Reading a Minibinder's Interface with Acylphosphatase

The starting design is a 66-residue helical minibinder that rests against an acylphosphatase from Phanerochaetaceae, using its second helix, its third helix and the loop between them. Structures and effects on binding are all computational predictions, not measurements.

Target sequence: MALKSIEFSVSGLVQGVGYRYFVKGVARAEGLVGWVKNDPAGHVIGMAQGDGTAVETLKRELSIGPQHAKVTKVEVKSETSIDRLQFSSFNITY

Starting design: MSERERMMERIARMALPELREQSPYVRSPSARRAMVEILTTIIDAVEDLDDEELLQGLIELKEEVQ

Computed backbone of the complex, before any changes:
């Protein structure tokens, strides 16, 4: 079972719609660790680490978002294999 | 949860019913934009809290006002 680490950036109407709460919920349900935050440019950015299958699930869910989000682009800035998780939980950060 | 976050949650819970009651009467574009800004600030402050119903209520109201 390979651990993966991804960095992502989500563009669109994604701030002020509960997008980070949505991401936290998906990540925690899949056993992923990491963080997610709003950036000043209006994107939602973050990092997620865990089982490769769980990471793929998160990637799919990022394209959907919660009800009032309008996702126009999901960019996976990096995707690497890692030997161990680098966070203890998944959190919204600021 | 910080003391500030608990205060914001309490304020949001008290404010949501009043804002919902008043929103049909907020008609000018500038007043509606101001209300959206207030709601966006509250949503950002409570988004990390485990109160999905409060968060959803705030988001739905913001969408109604926009």
């Amino acid at each position: 079972m390979a651990l993966k680490s991804i960095e992502f950036s989500v563009s669109g109407l994604v701030q002020g719609v509960g997008y980070r709460y949505f991401v936290k919920g998906v990540a925690r349900a899949e056993g992923l660790v990491g963080w997610v935050k709003n950036d000043p440019a209006g994107h939602v950015i973050g990092m997620a680490q865990g089982d490769g299958t769980a990471v793929e699930t998160l990637k799919r869910e990022l394209s959907i978002g919660p009800q009032h989000a309008k996702v126009t682009k999901v960019e996976v800035k990096s995707e690497t294999s890692i030997d161990r998780l680098q966070f203890s939980s998944f959190n919204i950060t600021y | 949860m910080s003391e500030r976050e608990r205060m914001m949650e309490r304020i949001a819970r008290m404010a949501l019913p009043e804002l919902r009651e008043q929103s049909p009467y907020v008609r000018s574009p500038s007043a509606r934009r101001a209300m959206v800004e207030i709601l966006t600030t509250i949503i950002d402050a409570v988004e990390d809290l485990d109160d999905e119903e409060l968060l959803q209520g705030l988001i739905e109201l913001k969408e109604e006002v926009q």

On the binder's second helix, I43 lies against target G16, D44 forms a salt bridge with target R20, and E47 meets the target stretch from G18 to Y21. In the binder's loop, D48 and D50 pair with target K24. Along the third helix, E52 and L55 touch target Y21, K62 hydrogen bonds to the target G16 backbone, and I59, E60 and E63 gather around target H68. Each round makes replacements in the baseline, the best binder so far, and is judged against it.

1. Is E52K/I59L/K62M deleterious to binding of the target? Result: Yes, it is predicted to be strongly deleterious. In the baseline, E52 rests on target Y21, I59 on target V17 and H68, and K62 hydrogen bonds to the target G16 backbone. The variant has no reliable placement, so its contacts are unknown. Methionine cannot supply lysine's hydrogen bond, but the charge reversal or leucine's different branching could also matter.

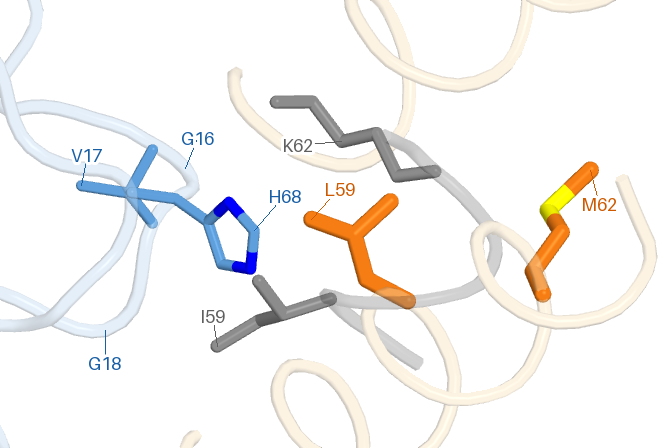
I59L/K62M laid onto the baseline pose near target G16, V17 and H68, with old side chains gray, new ones orange and target residues blue. In every panel, a dashed line is a polar contact in that particular model; the text follows the consensus of the predictions, so the two can differ.

2. Predict the outcome of E47M/D50A on complex formation with the target. Result: Complex formation is predicted to be heavily disfavoured, and no dependable arrangement emerges. E47 forms a salt bridge with target R20 and hydrogen bonds to the backbone of target Y19, R20 and Y21. These residues begin a helix, where exposed backbone NH groups welcome a negative charge. Methionine offers none, and alanine also removes D50's pairing with target K24.

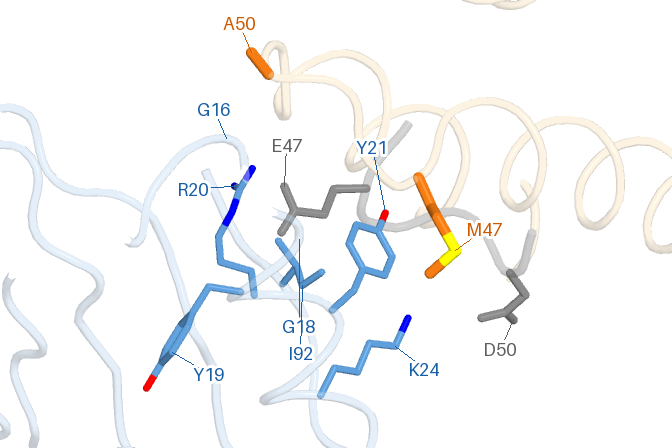
E47M/D50A beside target Y19, R20, Y21 and K24.

3. Can you tell whether E47Q/D48E damages the interface? Result: Yes, predicted binding suffers badly, and the binder's position becomes uncertain. Glutamine keeps E47's shape but lacks the charge that pairs with target R20. Glutamate keeps D48's charge but lengthens a side chain fitted beside target K24 and I92. Either conservative-looking replacement could be responsible.

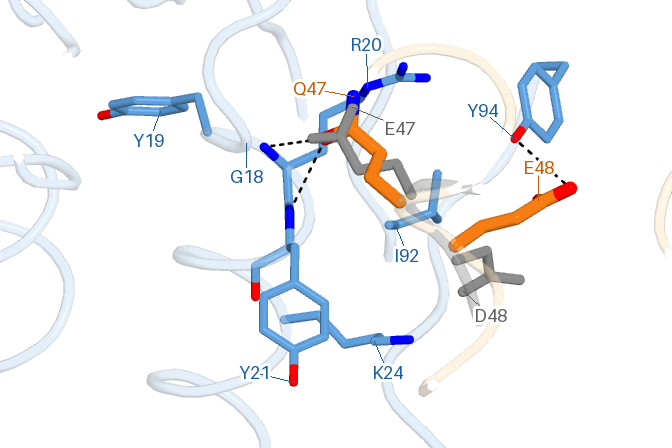
E47Q/D48E with target R20, Y21, K24 and I92.

4. How does E47D/D50H/E63N stack up against the baseline on binding? Result: Far behind it in the prediction, with no trustworthy pose. Aspartate preserves E47's charge but may be too short to reach both the target backbone and R20. D50 also gives up the acid that pairs with target K24, and E63 changes beside target H68, so length is only one possible explanation.

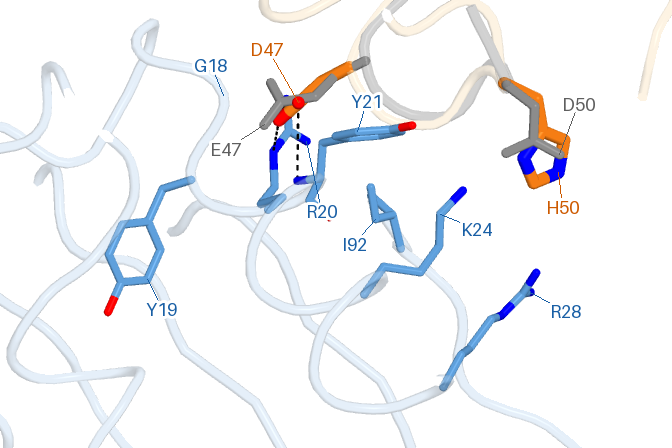
E47D/D50H near target R20, Y21, K24 and R28.

5. Does E47R/E60K disrupt the binder's association with the target? Result: Yes, modelled association is severely disrupted, leaving no credible complex. Arginine brings positive charge to the place where E47 pairs with target R20, which plausibly turns attraction into repulsion. Lysine meanwhile displaces the E60 carboxylate that hydrogen bonds to target H68.

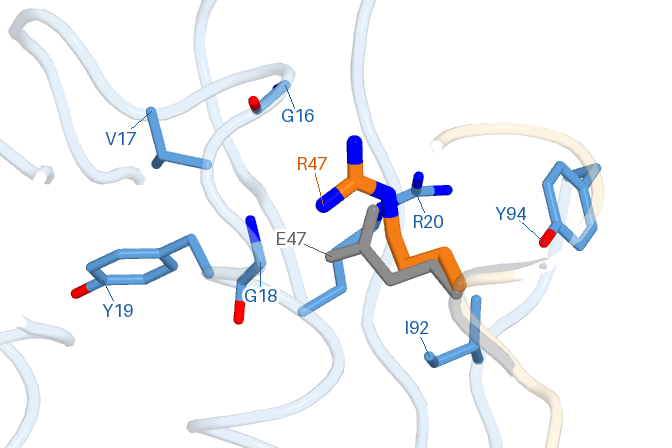
E47R laid onto the baseline pose near target G18, Y19 and R20.

6. Is binding to the target diminished in the E18I/E63H variant? Result: No; it is predicted to be enhanced. Where E63 only leans on target H68, H63 also hydrogen bonds to it, and binder D48 gains contact with target Y94. Position 18, on the first helix, has no lasting target contact with either side chain. The new hydrogen bond may help, though the replacements are not tested apart. E18I/E63H enters the baseline.

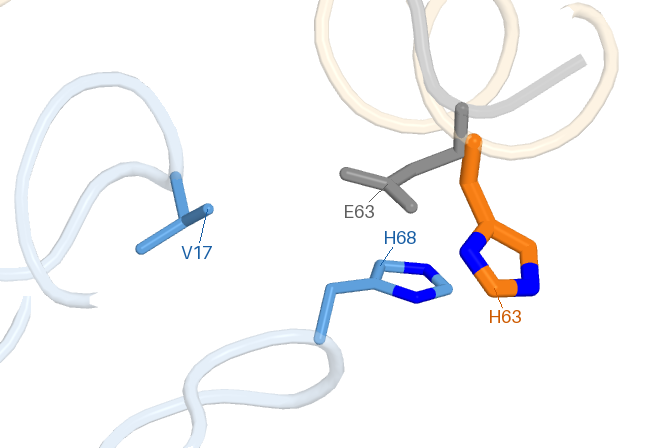
E63H beside target V17 and H68.

7. Is D48E/I59T deleterious to binding? Result: Yes, severely so in the prediction, which cannot place the binder with confidence. In this baseline D48 lies against target I92 and Y94, where a longer acid may fit poorly. Threonine is smaller and more polar than I59, and probably covers target V17 and H68 less well.

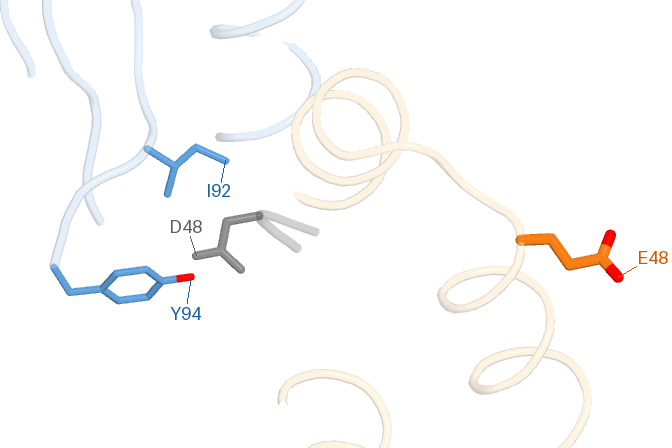
D48E laid onto the baseline pose beside target I92 and Y94.

8. What does D44Y/K62T do to complex formation? Result: It is predicted to be strongly disfavoured, with no settled pose. D44 here pairs with target R20 and hydrogen bonds to target N38; tyrosine substitutes a bulky, uncharged ring. Threonine is probably too short to reproduce K62's hydrogen bond to the target G16 backbone.

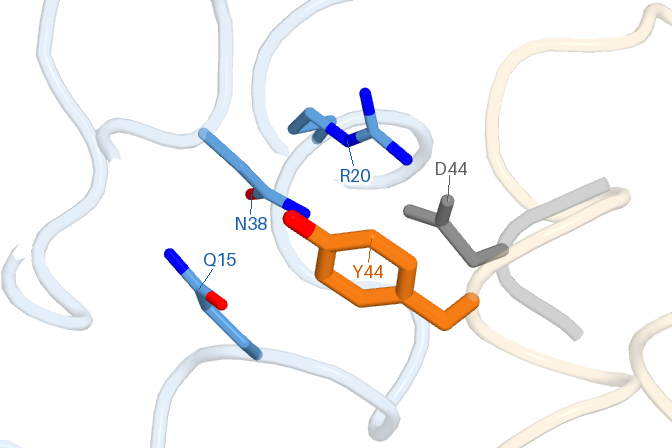
D44Y near target Q15, R20 and N38.

9. Does D44N/E52Y damage the interface? Result: Yes, predicted binding suffers. N44 hydrogen bonds to the target G16 backbone and, through its own backbone, to target R20, but D44's salt bridge with R20 and hydrogen bond to target N38 are gone. Y52 touches target Y21 just as E52 does. The contacts suggest that neutral hydrogen bonds do not make up for the charge pair.

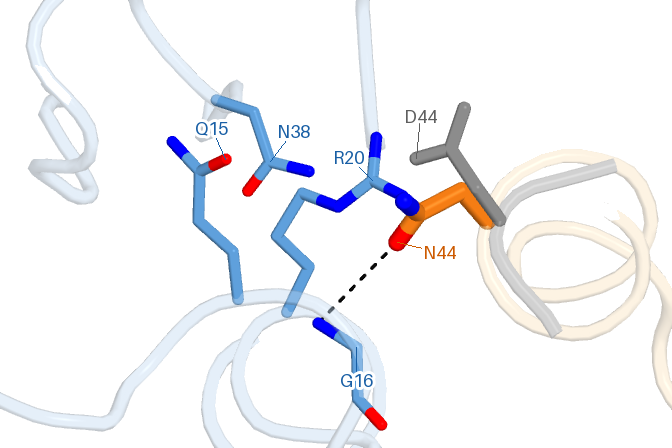
D44N with target G16, R20 and N38.

10. How does A15L/A31G compare with the baseline on binding? Result: It is predicted to come out ahead. Neither position, on the first and second helices respectively, holds a steady contact with the target before or after. Elsewhere, binder D48 recovers its salt bridge with target K24 and loses touch with target Y94. An indirect effect on the binder's shape is possible, but the contacts do not settle the cause. A15L/A31G is carried forward.

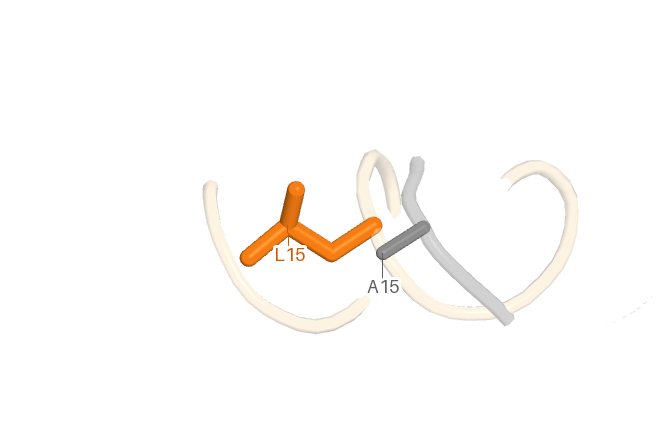
A15L, with no target residue near enough to be drawn.

11. Does D44R/L55M/I59L disrupt association with the target? Result: Yes, computed association is badly disrupted, and the pose is unresolved. Arginine puts a like charge where D44 pairs with target R20. The other replacements stay hydrophobic but reshape L55's surface against target Y21 and I59's against target V17 and H68. Repulsion is a reasonable suspect, though I59L also features in the setback of round 1.

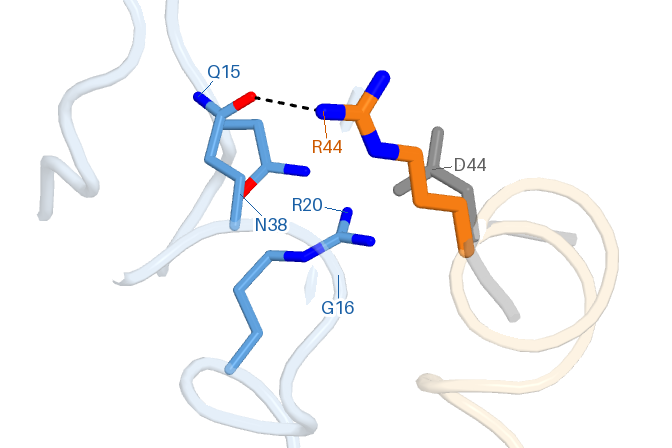
D44R near target G16, R20 and N38.

12. Is binding diminished in the E9Q/S23A/D48H variant? Result: No; the prediction has it enhanced. H48 loses D48's salt bridge with target K24 but keeps the backbone hydrogen bond to it and the contact with target I92. It also lies against target Y94 and hydrogen bonds to it, as suits a polar ring. Positions 9 and 23, on the first helix, make no persistent target contact either way. Histidine is the likeliest contributor, without being isolated, and E9Q/S23A/D48H joins the baseline.

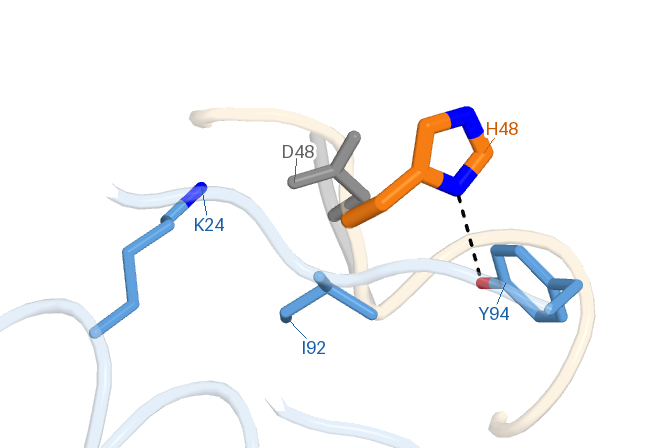
D48H with target K24, I92 and Y94.

13. Is M7E/I59T/H63E deleterious to binding? Result: Yes, it is predicted to be highly deleterious. T59 still touches target V17 but loses I59's contact with target H68, and the unchanged binder E60 lets go of H68 too. E63 rests on H68 as H63 does, while position 7 has no regular target contact in either form. A loosened hold around H68 may explain the decline.

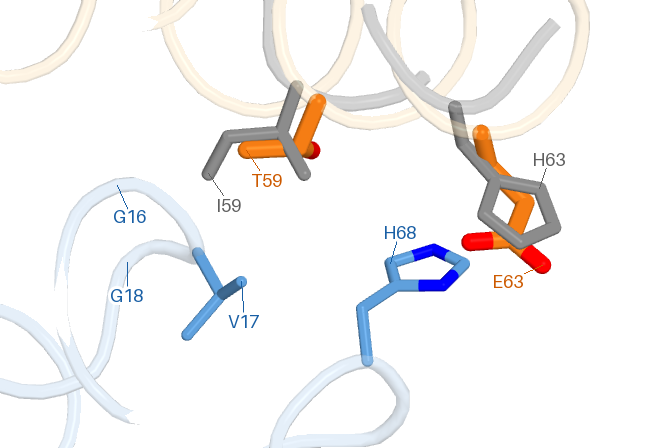
I59T/H63E near target V17 and H68.

14. Predict the outcome of D44W/A45L/E47W on complex formation. Result: Complex formation is predicted to be greatly disfavoured, and no convincing pose is found. Both acids that pair with target R20 become large rings, which cannot reproduce those salt bridges and may crowd the site. Leucine adds further bulk where A45 only grazes target Y94.

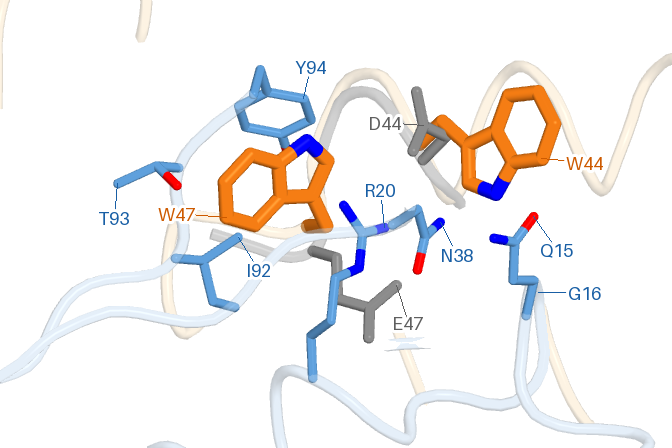
D44W/E47W laid onto the baseline pose near target R20, N38 and Y94.

15. Can you tell whether D44E/E52H damages the interface? Result: Yes, binding is expected to suffer. E44 keeps D44's backbone hydrogen bond to target Y94 but loses the salt bridge with target R20, despite having the same charge. H52 still touches target Y21. As in round 9, the lost salt bridge suggests that aspartate fits best, but both rounds also remove the acid at binder position 52.

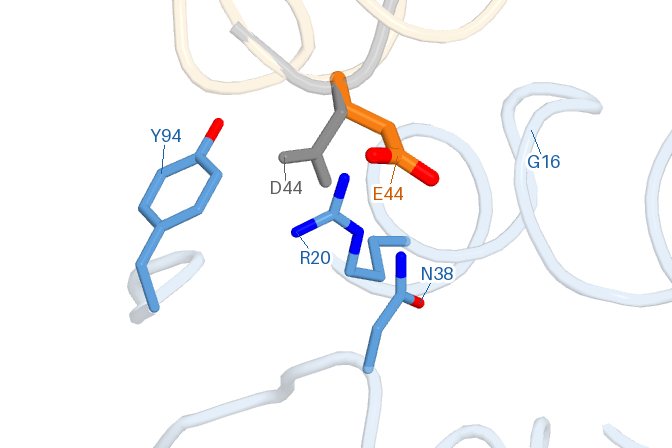
D44E beside target R20, N38 and Y94.

16. Where does E47S/I59Y stand against the baseline on binding? Result: Far behind it, as modelled, and without a reliable placement. Serine can hydrogen bond but lacks the reach and charge that E47 brings to target Y19, R20 and Y21. Tyrosine may be too large for I59's place against target V17 and H68.

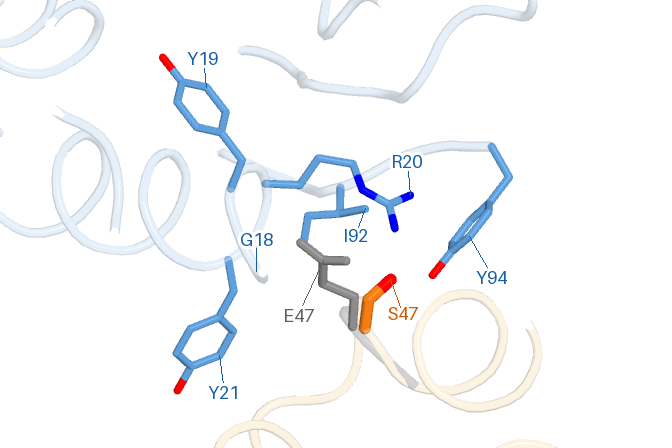
E47S laid onto the baseline pose near target Y19, R20 and Y21.

17. Does E47F/H48Y disrupt association? Result: Yes, predicted association falls sharply, and the binder's position is unclear. Phenylalanine can form neither E47's hydrogen bonds to the target backbone nor its salt bridge with target R20. Tyrosine enlarges the H48 ring beside target I92 and Y94, but with E47 also gone, its own effect cannot be judged.

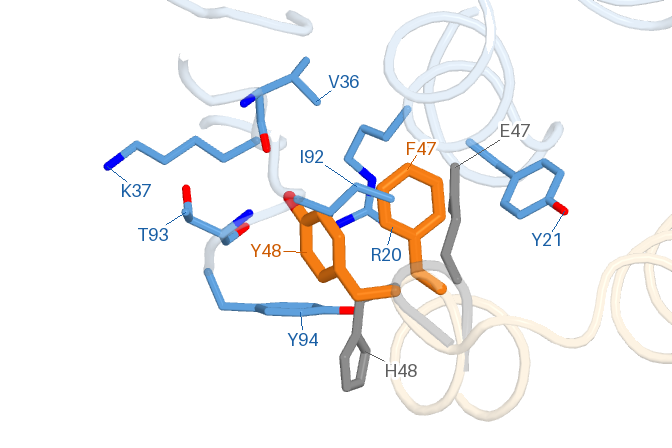
E47F/H48Y laid onto the baseline pose near target R20, I92 and Y94.

18. Is binding diminished in the L49Q/E60H variant? Result: Yes, it is predicted to be greatly diminished. E60 touches and hydrogen bonds to target H68, whereas H60 keeps no steady contact with the target. Q49, like L49, only brushes target Y21 and K24. Losing the H68 interaction is the visible change, though a polar residue at 49 might also unsettle the binder's loop.

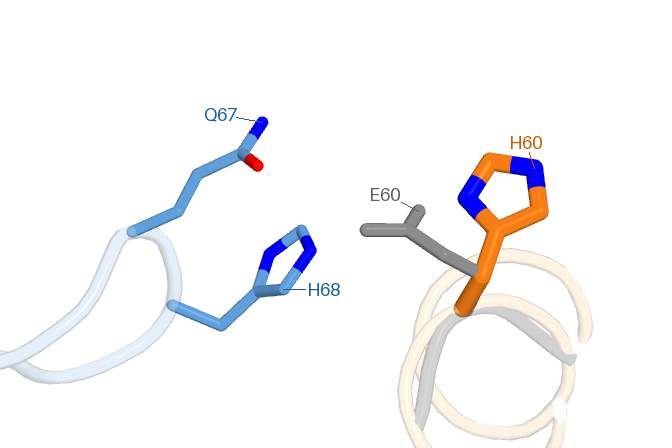
E60H near target Q67 and H68.

The overall best is the design from round 12, which carries E9Q/A15L/E18I/S23A/A31G/D48H/E63H. It is predicted to bind far better than the starting design, and its interface is modelled with confidence.

Final design: MSERERMMQRIARMLLPILREQAPYVRSPSGRRAMVEILTTIIDAVEHLDDEELLQGLIELKHEVQ

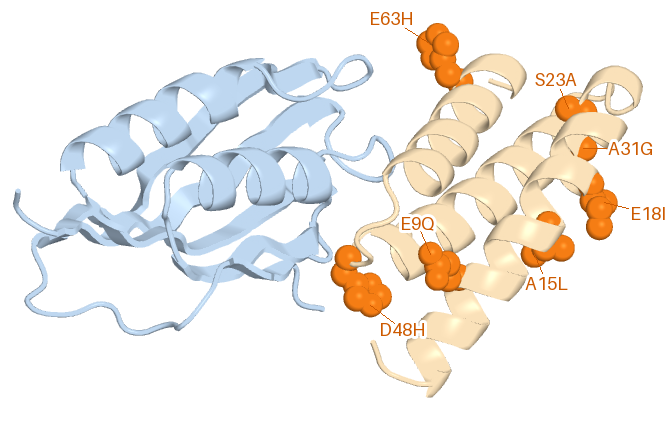
The final complex, with the target pale blue, the binder pale orange and side chains that differ from the start shown as orange spheres.

What does this target want from a binder? The predictions favour acids of particular lengths around target R20: glutamate at binder position 47, which also reaches the backbone of target Y19 to Y21, and aspartate at 44. Every variant replacing either falls behind, although each carries other replacements too. In the binder's loop they favour histidine at 48, against target I92 and Y94, and aspartate at 50, which pairs with target K24 and R28 in the final design.

Around target H68, the favoured binder has hydrophobic isoleucine at 59, hydrogen-bonding glutamate at 60 and histidine at 63. Binder I43 and K62 attend to target G16, while E52 and L55 cover target Y21. The predictions argue against neutralising, reversing or resizing the acids facing R20, putting bulky rings in their place, or loosening the contacts with H68. Each predicted gain includes replacements away from the interface, so those positions are worth exploring while the central contacts are preserved.